Client: The target is the phage XkdN-like protein from Paenibacillus: MSNQDKLQKYLEKGKAGRKDDIITVSADGEDWAVRRLTTMEVRRAYELAYEEDGTAKTMFNEIDVMIVKATENDFNWNDTELLKAFHCTTKFELPPRLLENPNDYSALSQAVRNFQETKDALLKEAKNSSGKTEKQAG

The starting antibody Fv, with each chain numbered sequentially, is: VH: QVQLVQSGAEVKKPGASVKVSCKASGYNITEIDINWMRQAPGQGLEWMGWIYRNEYYTKYADKFQGRVTFTLDTSISTAYMELSRLRSDDTAVYYCARLVNSKDDRDYWGQGTLVTVSS VL: DVVMTQSPLSLPVTLGQPASISCRSSQSLGLFSPFSSFHWYLQKPGQSPQLLIYKKSNRASGVPDRFSGSGSGTDFTLKISRVEAEDVGVYYCMQVLPGIYTFGQGTKLEIK

Consultant: All structures and outcomes here are model predictions, so experiments might show something different.

Client: Would heavy-chain Tyr56Ala with Ser102Asp likely compromise the binder's hold on the target?

Consultant: Yes, likely severely. Heavy-chain Tyr56 originally rests against target Arg97, while Ser102 touches target Glu51 and hydrogen-bonds through its backbone to Asp53. The variant has no reliable placement. An aspartate beside two acidic residues may be repelled, though losing the tyrosine could also matter.

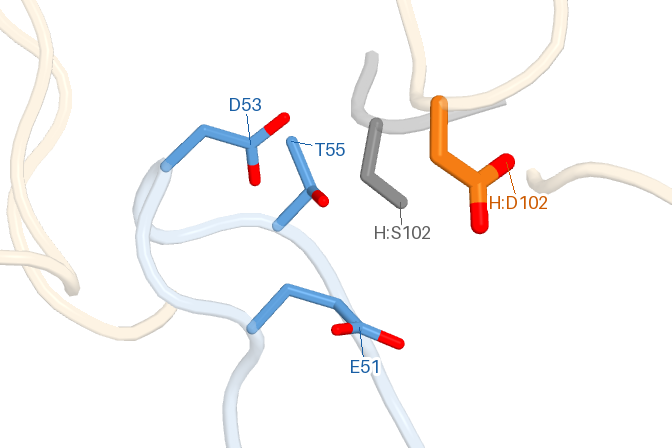
Heavy-chain Ser102Asp overlaid on the earlier pose, with the old side chain gray, the new orange, and target Glu51, Asp53 and Thr55 blue. Only one of the repeated predictions is pictured each time, with dashes for its possible hydrogen bonds; the discussion ignores those that don't recur across predictions.

Client: Do heavy-chain Tyr57Asn and Lys59Ser render the binder less effective?

Consultant: No, more effective by prediction, making this the best design so far. Heavy-chain Asn57 still touches target Met59, and trades tyrosine's hydrogen bond to Arg97 for one to the target's Thr58 backbone. Heavy-chain Ser59 gives up a salt bridge to target Glu62, and the binder shifts. The compact amide may suit this loop better.

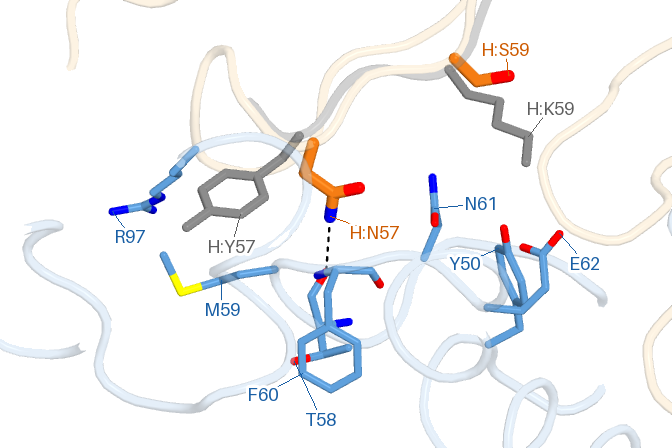
Heavy-chain Tyr57Asn and Lys59Ser with target Thr58, Met59, Glu62 and Arg97.

Client: Do heavy-chain Asn57Tyr and light-chain Val96Ser make it a weaker binder?

Consultant: Yes, far weaker in the prediction, with no dependable pose. They remove the asparagine bonded to target Thr58 and the valine lying against target Gly54. Either loss could be responsible.

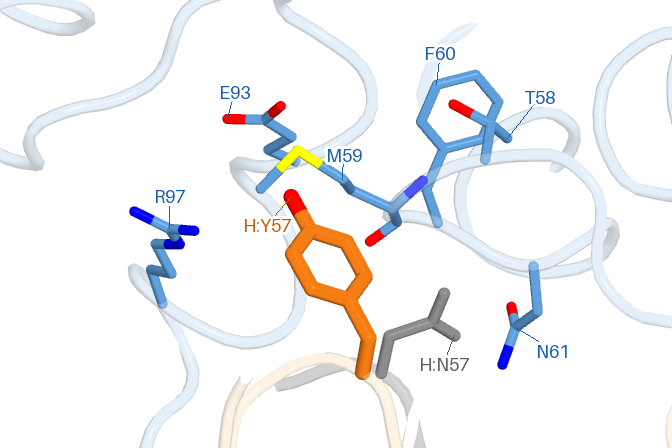
Heavy-chain Asn57Tyr overlaid on the earlier pose, with target Thr58, Met59 and Asn61.

Client: Would heavy-chain Tyr56Gly with Ser102Ala likely compromise the hold?

Consultant: Yes, it probably loosens. Heavy-chain Ala102 keeps serine's contacts with target Glu51 and Asp53, whereas the glycine loses target Arg97 and the pose moves. That suggests the missing ring is the cost, since aromatic faces pair well with arginine.

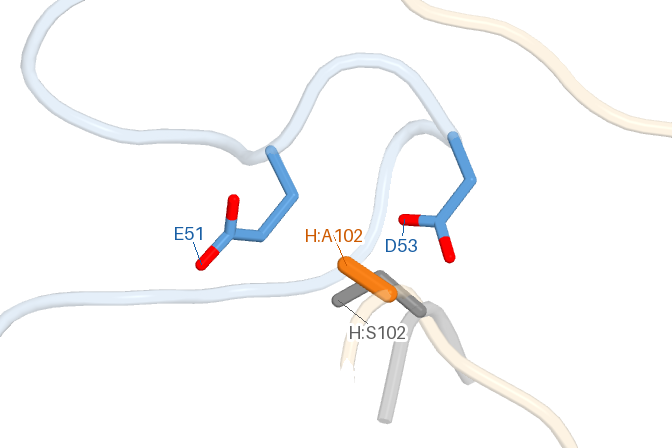
Heavy-chain Ser102Ala with target Glu51 and Asp53.

Client: Do heavy-chain Ser102Tyr and light-chain Phe35Thr render it less effective?

Consultant: Yes, predicted binding is much poorer, and no clear pose emerges. Light-chain Phe35 covers target Tyr46 and Glu47 and makes a backbone bond with Glu52. Threonine offers less surface, while tyrosine may crowd the serine's spot beside target Glu51.

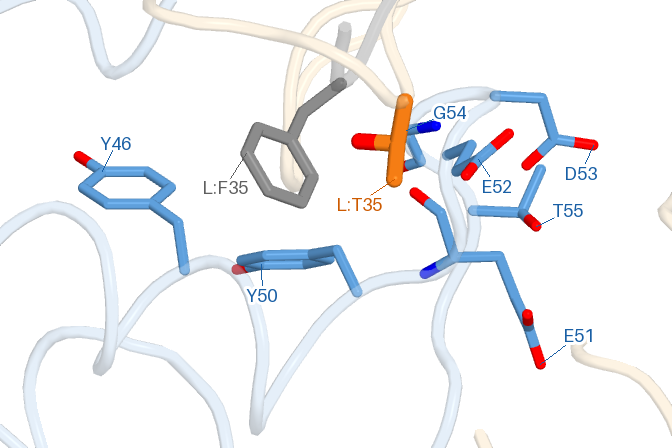
Light-chain Phe35Thr overlaid on the earlier pose, with target Tyr46 and Glu52.

Client: Do light-chain Phe32Asn and Ser37Lys make it weaker?

Consultant: Yes, it is expected to be far weaker. Light-chain Phe32 leans on target Tyr46, and Ser37 hydrogen-bonds to the backbone of target Asp53. The new contacts are uncertain, but asparagine presumably sacrifices aromatic packing, and lysine may be too long despite its complementary charge.

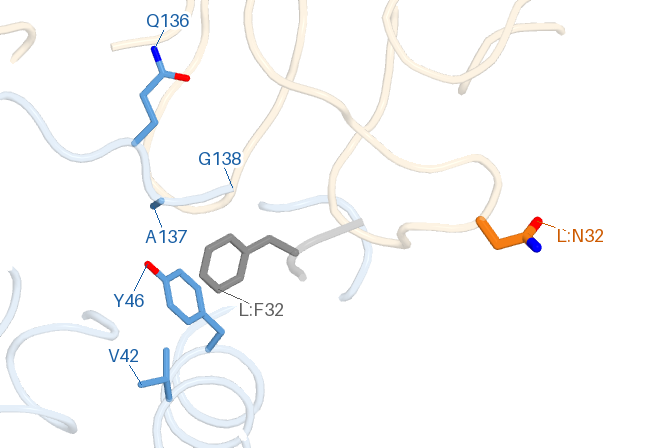
Light-chain Phe32Asn overlaid on the earlier pose, with target Val42 and Tyr46.

Client: Would heavy-chain Asp33Glu with light-chain Leu97Lys likely compromise the hold?

Consultant: Unlikely; it probably stays about the same, so neither is kept. The aspartate only grazes target Ala56, while the longer glutamate contacts Thr55 and Ala56 and bonds to the latter's backbone. Light-chain position 97 skims target Gly54 either way. The pose shifts and light-chain Phe35 loses target Tyr46, perhaps cancelling the gain.

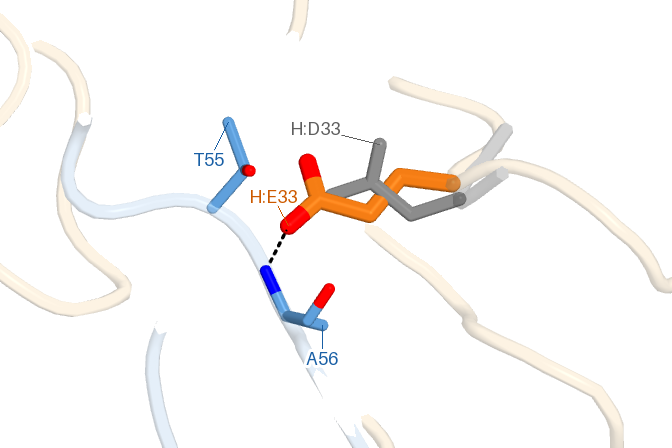
Heavy-chain Asp33Glu with target Thr55 and Ala56.

Client: Do heavy-chain Arg53Pro and Asn57Tyr render it less effective?

Consultant: Yes, far less, the prediction says, leaving its placement unresolved. Both original residues touch target Met59. Proline may distort the binder's loop, and tyrosine again removes the amide that bonds to target Thr58.

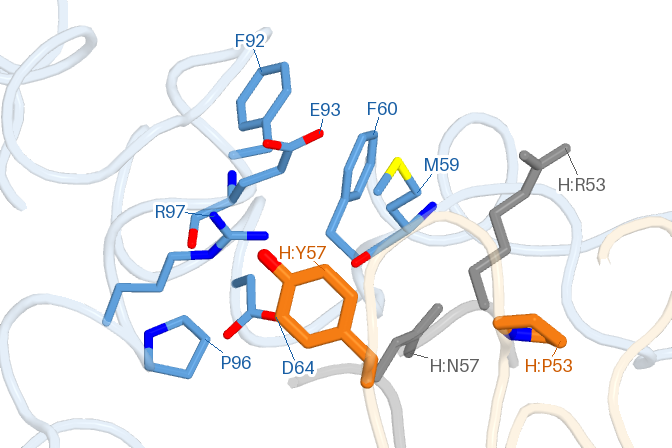
Heavy-chain Arg53Pro and Asn57Tyr overlaid on the earlier pose, with target Met59, Phe60 and Arg97.

Client: Do light-chain Phe32Val and Val96Arg make it a weaker binder?

Consultant: Yes, much weaker as modelled, without a trustworthy pose. The ring against target Tyr46 is gone, and a long, charged arginine probably fits poorly where valine meets target Gly54.

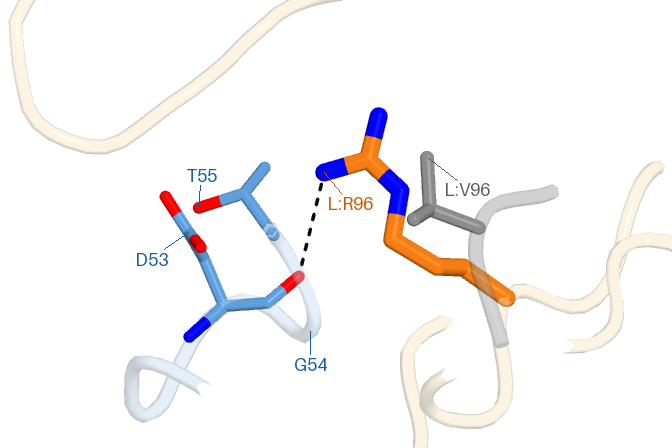
Light-chain Val96Arg with target Asp53, Gly54 and Thr55.

Client: Would heavy-chain Ser102Tyr with light-chain Pro98Gln likely compromise the hold?

Consultant: Yes, likely by a wide margin, and the binder cannot be placed reliably. Light-chain Pro98 nestles against target Tyr46 and Tyr50, aromatic surfaces that may prefer its rigid ring to flexible, polar glutamine. Bulk beside target Glu51 is again a possible cause.

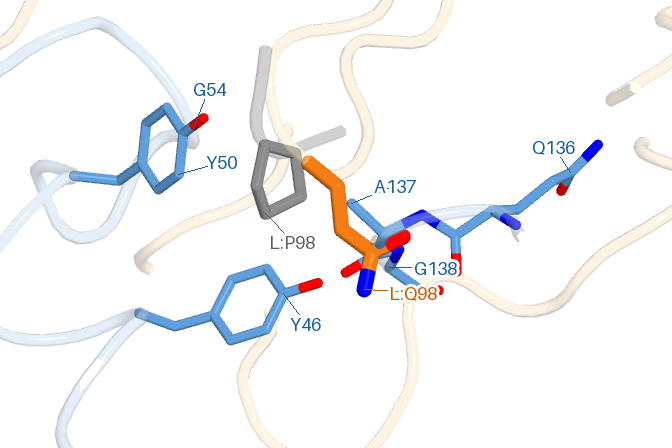
Light-chain Pro98Gln overlaid on the earlier pose, with target Tyr46 and Tyr50.

Client: Do heavy-chain Tyr52Gly and Ser59Lys render it less effective?

Consultant: No, it is predicted to be far more effective, and becomes the best design so far. Heavy-chain Tyr52 lies across target Ala56, Lys57 and Thr58, whereas glycine just brushes Thr58. The lysine restores the salt bridge to target Glu62, despite the target's positive Arg113 nearby.

The binder also repositions. Heavy-chain Thr30 gains a backbone bond to target Thr58, and heavy-chain Asn57 exchanges its previous contacts for packing against that threonine and a hydrogen bond to target Asn61. Light-chain Phe35 loses target Tyr46. Removing the ring may let the loops settle, but neither substitution can take sole credit.

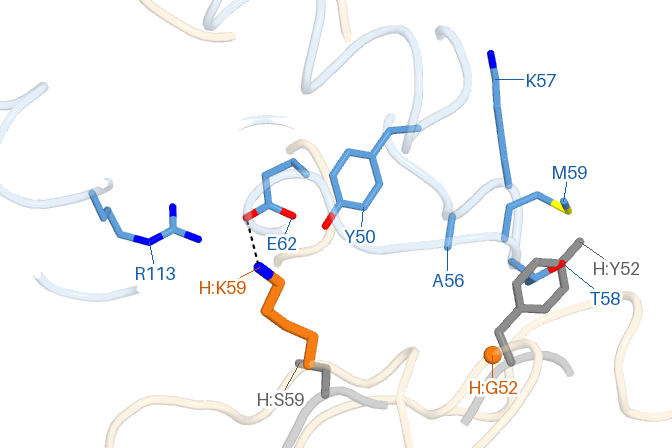
Heavy-chain Tyr52Gly and Ser59Lys with target Ala56, Thr58, Glu62 and Arg113.

Client: Do heavy-chain Thr58Tyr and light-chain Val96Gly make it weaker?

Consultant: Yes, computed binding drops sharply, with no settled pose. Heavy-chain Thr58 bonds through its backbone to target Asn61, an arrangement a bulky ring might disturb. Glycine removes the side chain that meets target Gly54.

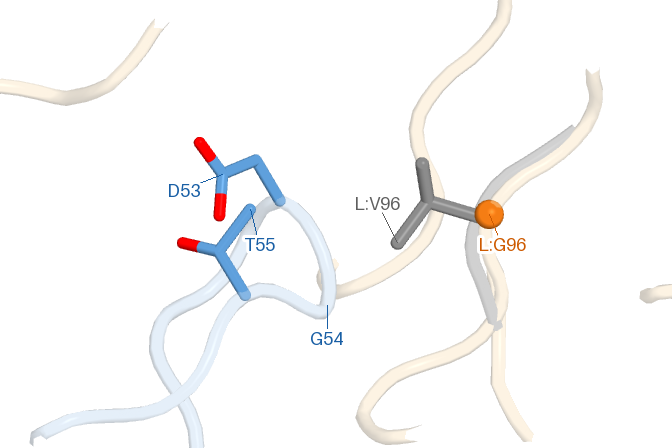
Light-chain Val96Gly overlaid on the earlier pose, with target Asp53, Gly54 and Thr55.

Client: Would light-chain Phe35Arg with Gly99Leu likely compromise the hold?

Consultant: Yes, probably greatly, and the new contacts are unclear. Light-chain Phe35 now touches target Glu47 and Glu52, while Gly99 pairs backbone to backbone with target Gly54. Leucine may obstruct that close approach, and arginine may not replace the ring's packing, even among acidic neighbours.

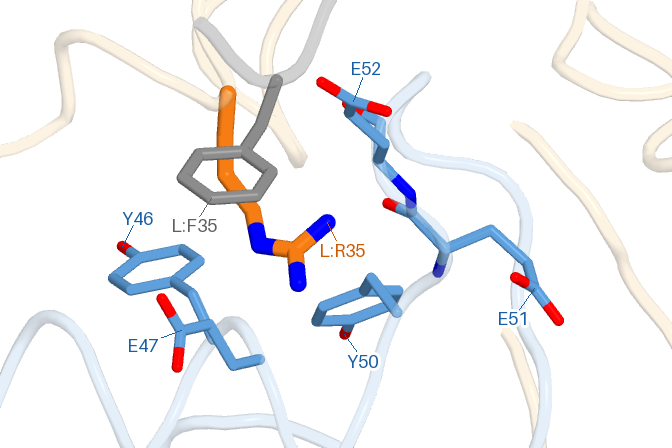
Light-chain Phe35Arg with target Tyr46, Glu47 and Glu52.

Client: Do heavy-chain Asp33Ala and light-chain Pro34Tyr render it less effective?

Consultant: No, more effective in the prediction, so both join the best design so far. The aspartate grazes target Ala56 and Thr58, and alanine only Thr58. The proline skims target Glu52, and tyrosine adds faint contact with Arg43 and Glu47. Such marginal contacts do not explain the gain.

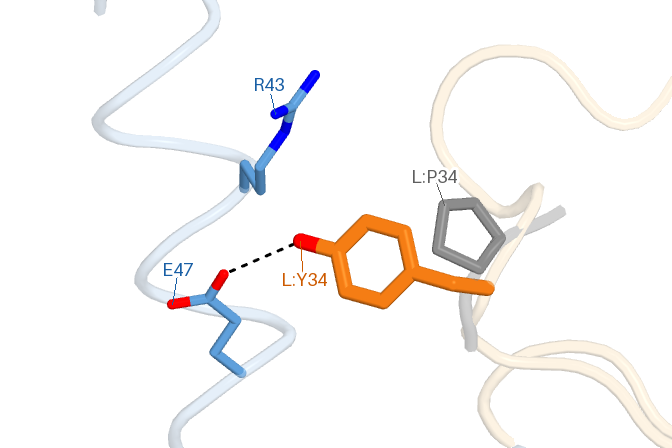
Light-chain Pro34Tyr with target Arg43 and Glu47.

Client: Do heavy-chain Asn57Tyr and light-chain Ser36Thr make it a weaker binder?

Consultant: Yes, far weaker by prediction. Light-chain Thr36 keeps the backbone bond to target Glu52. The tyrosine contacts target Met59, Phe60 and Glu93, hydrogen-bonding to Glu93 and the Met59 backbone, but abandons asparagine's contacts with target Thr58 and Asn61. Heavy-chain Thr30 also loses target Thr58, and heavy-chain Trp50 loses target Tyr50. The new contacts apparently cannot repay those losses.

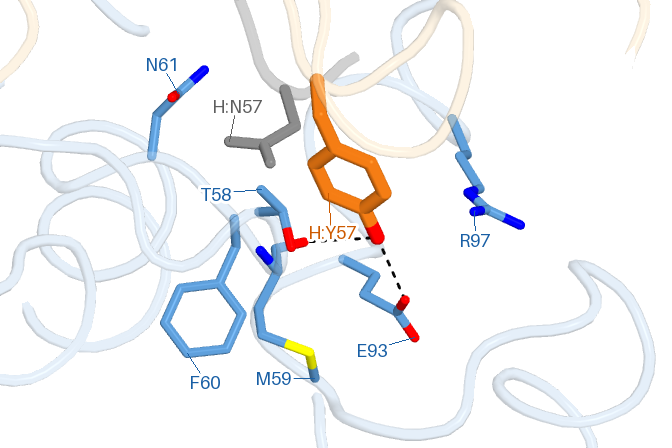
Heavy-chain Asn57Tyr with target Thr58, Met59, Phe60, Asn61 and Glu93.

Client: Would heavy-chain Asn101Glu with light-chain Phe32Arg likely compromise the hold?

Consultant: Yes, likely severely. Like their predecessors, the glutamate touches target Thr55 and the arginine target Tyr46. Heavy-chain Arg53 gains target Met59, and heavy-chain Ser102 gains a bond to target Asp53 but loses Glu51. Heavy-chain Trp50 leaves target Tyr50. Glutamate may be unwelcome near this acidic loop, and arginine may replace phenylalanine poorly.

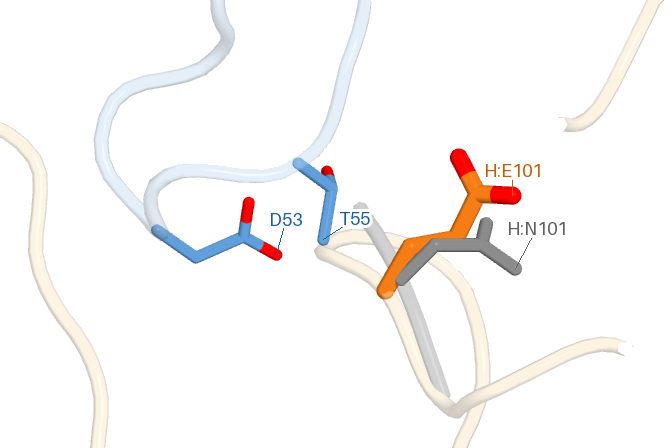
Heavy-chain Asn101Glu with target Asp53 and Thr55.

Client: Which design ranks highest overall?

Consultant: The one carrying heavy-chain Asp33Ala, Tyr52Gly and Tyr57Asn plus light-chain Pro34Tyr, with heavy-chain Lys59 back in place. It is predicted to bind far better than the start: VH: QVQLVQSGAEVKKPGASVKVSCKASGYNITEIAINWMRQAPGQGLEWMGWIGRNEYNTKYADKFQGRVTFTLDTSISTAYMELSRLRSDDTAVYYCARLVNSKDDRDYWGQGTLVTVSS VL: DVVMTQSPLSLPVTLGQPASISCRSSQSLGLFSYFSSFHWYLQKPGQSPQLLIYKKSNRASGVPDRFSGSGSGTDFTLKISRVEAEDVGVYYCMQVLPGIYTFGQGTKLEIK

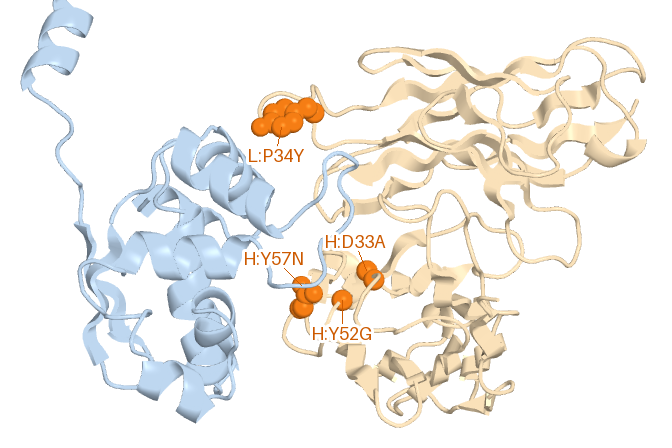
The whole final complex, with the target pale blue, the binder pale orange and side chains differing from the start as orange spheres.

Client: What does this target want from a binder?

Consultant: The predictions favor a close fit along the target loop from Tyr50 to Glu62, plus aromatic packing on the neighbouring helix. On the light chain, that means Phe32, Phe35 and Pro98 around target Tyr46, compact Val96 and Gly99 at target Gly54, and small Ser36 and Ser37 bonding to the loop's backbone.

On the heavy chain, they favor a small residue at 102, neutral Asn101, aromatic Trp50 against target Tyr50, aromatic Tyr56 against target Arg97, and Asn57 bonding to target Asn61. Heavy-chain Gly52 is favored together with Lys59, which pairs with target Glu62, as is heavy-chain Ala33 together with light-chain Tyr34.

They disfavor tyrosine at heavy-chain 57, acidic residues at heavy-chain 101 or 102, bulk where the backbones meet, and loss of the light-chain rings. Because the substitutions come in pairs, each single-position preference remains an inference.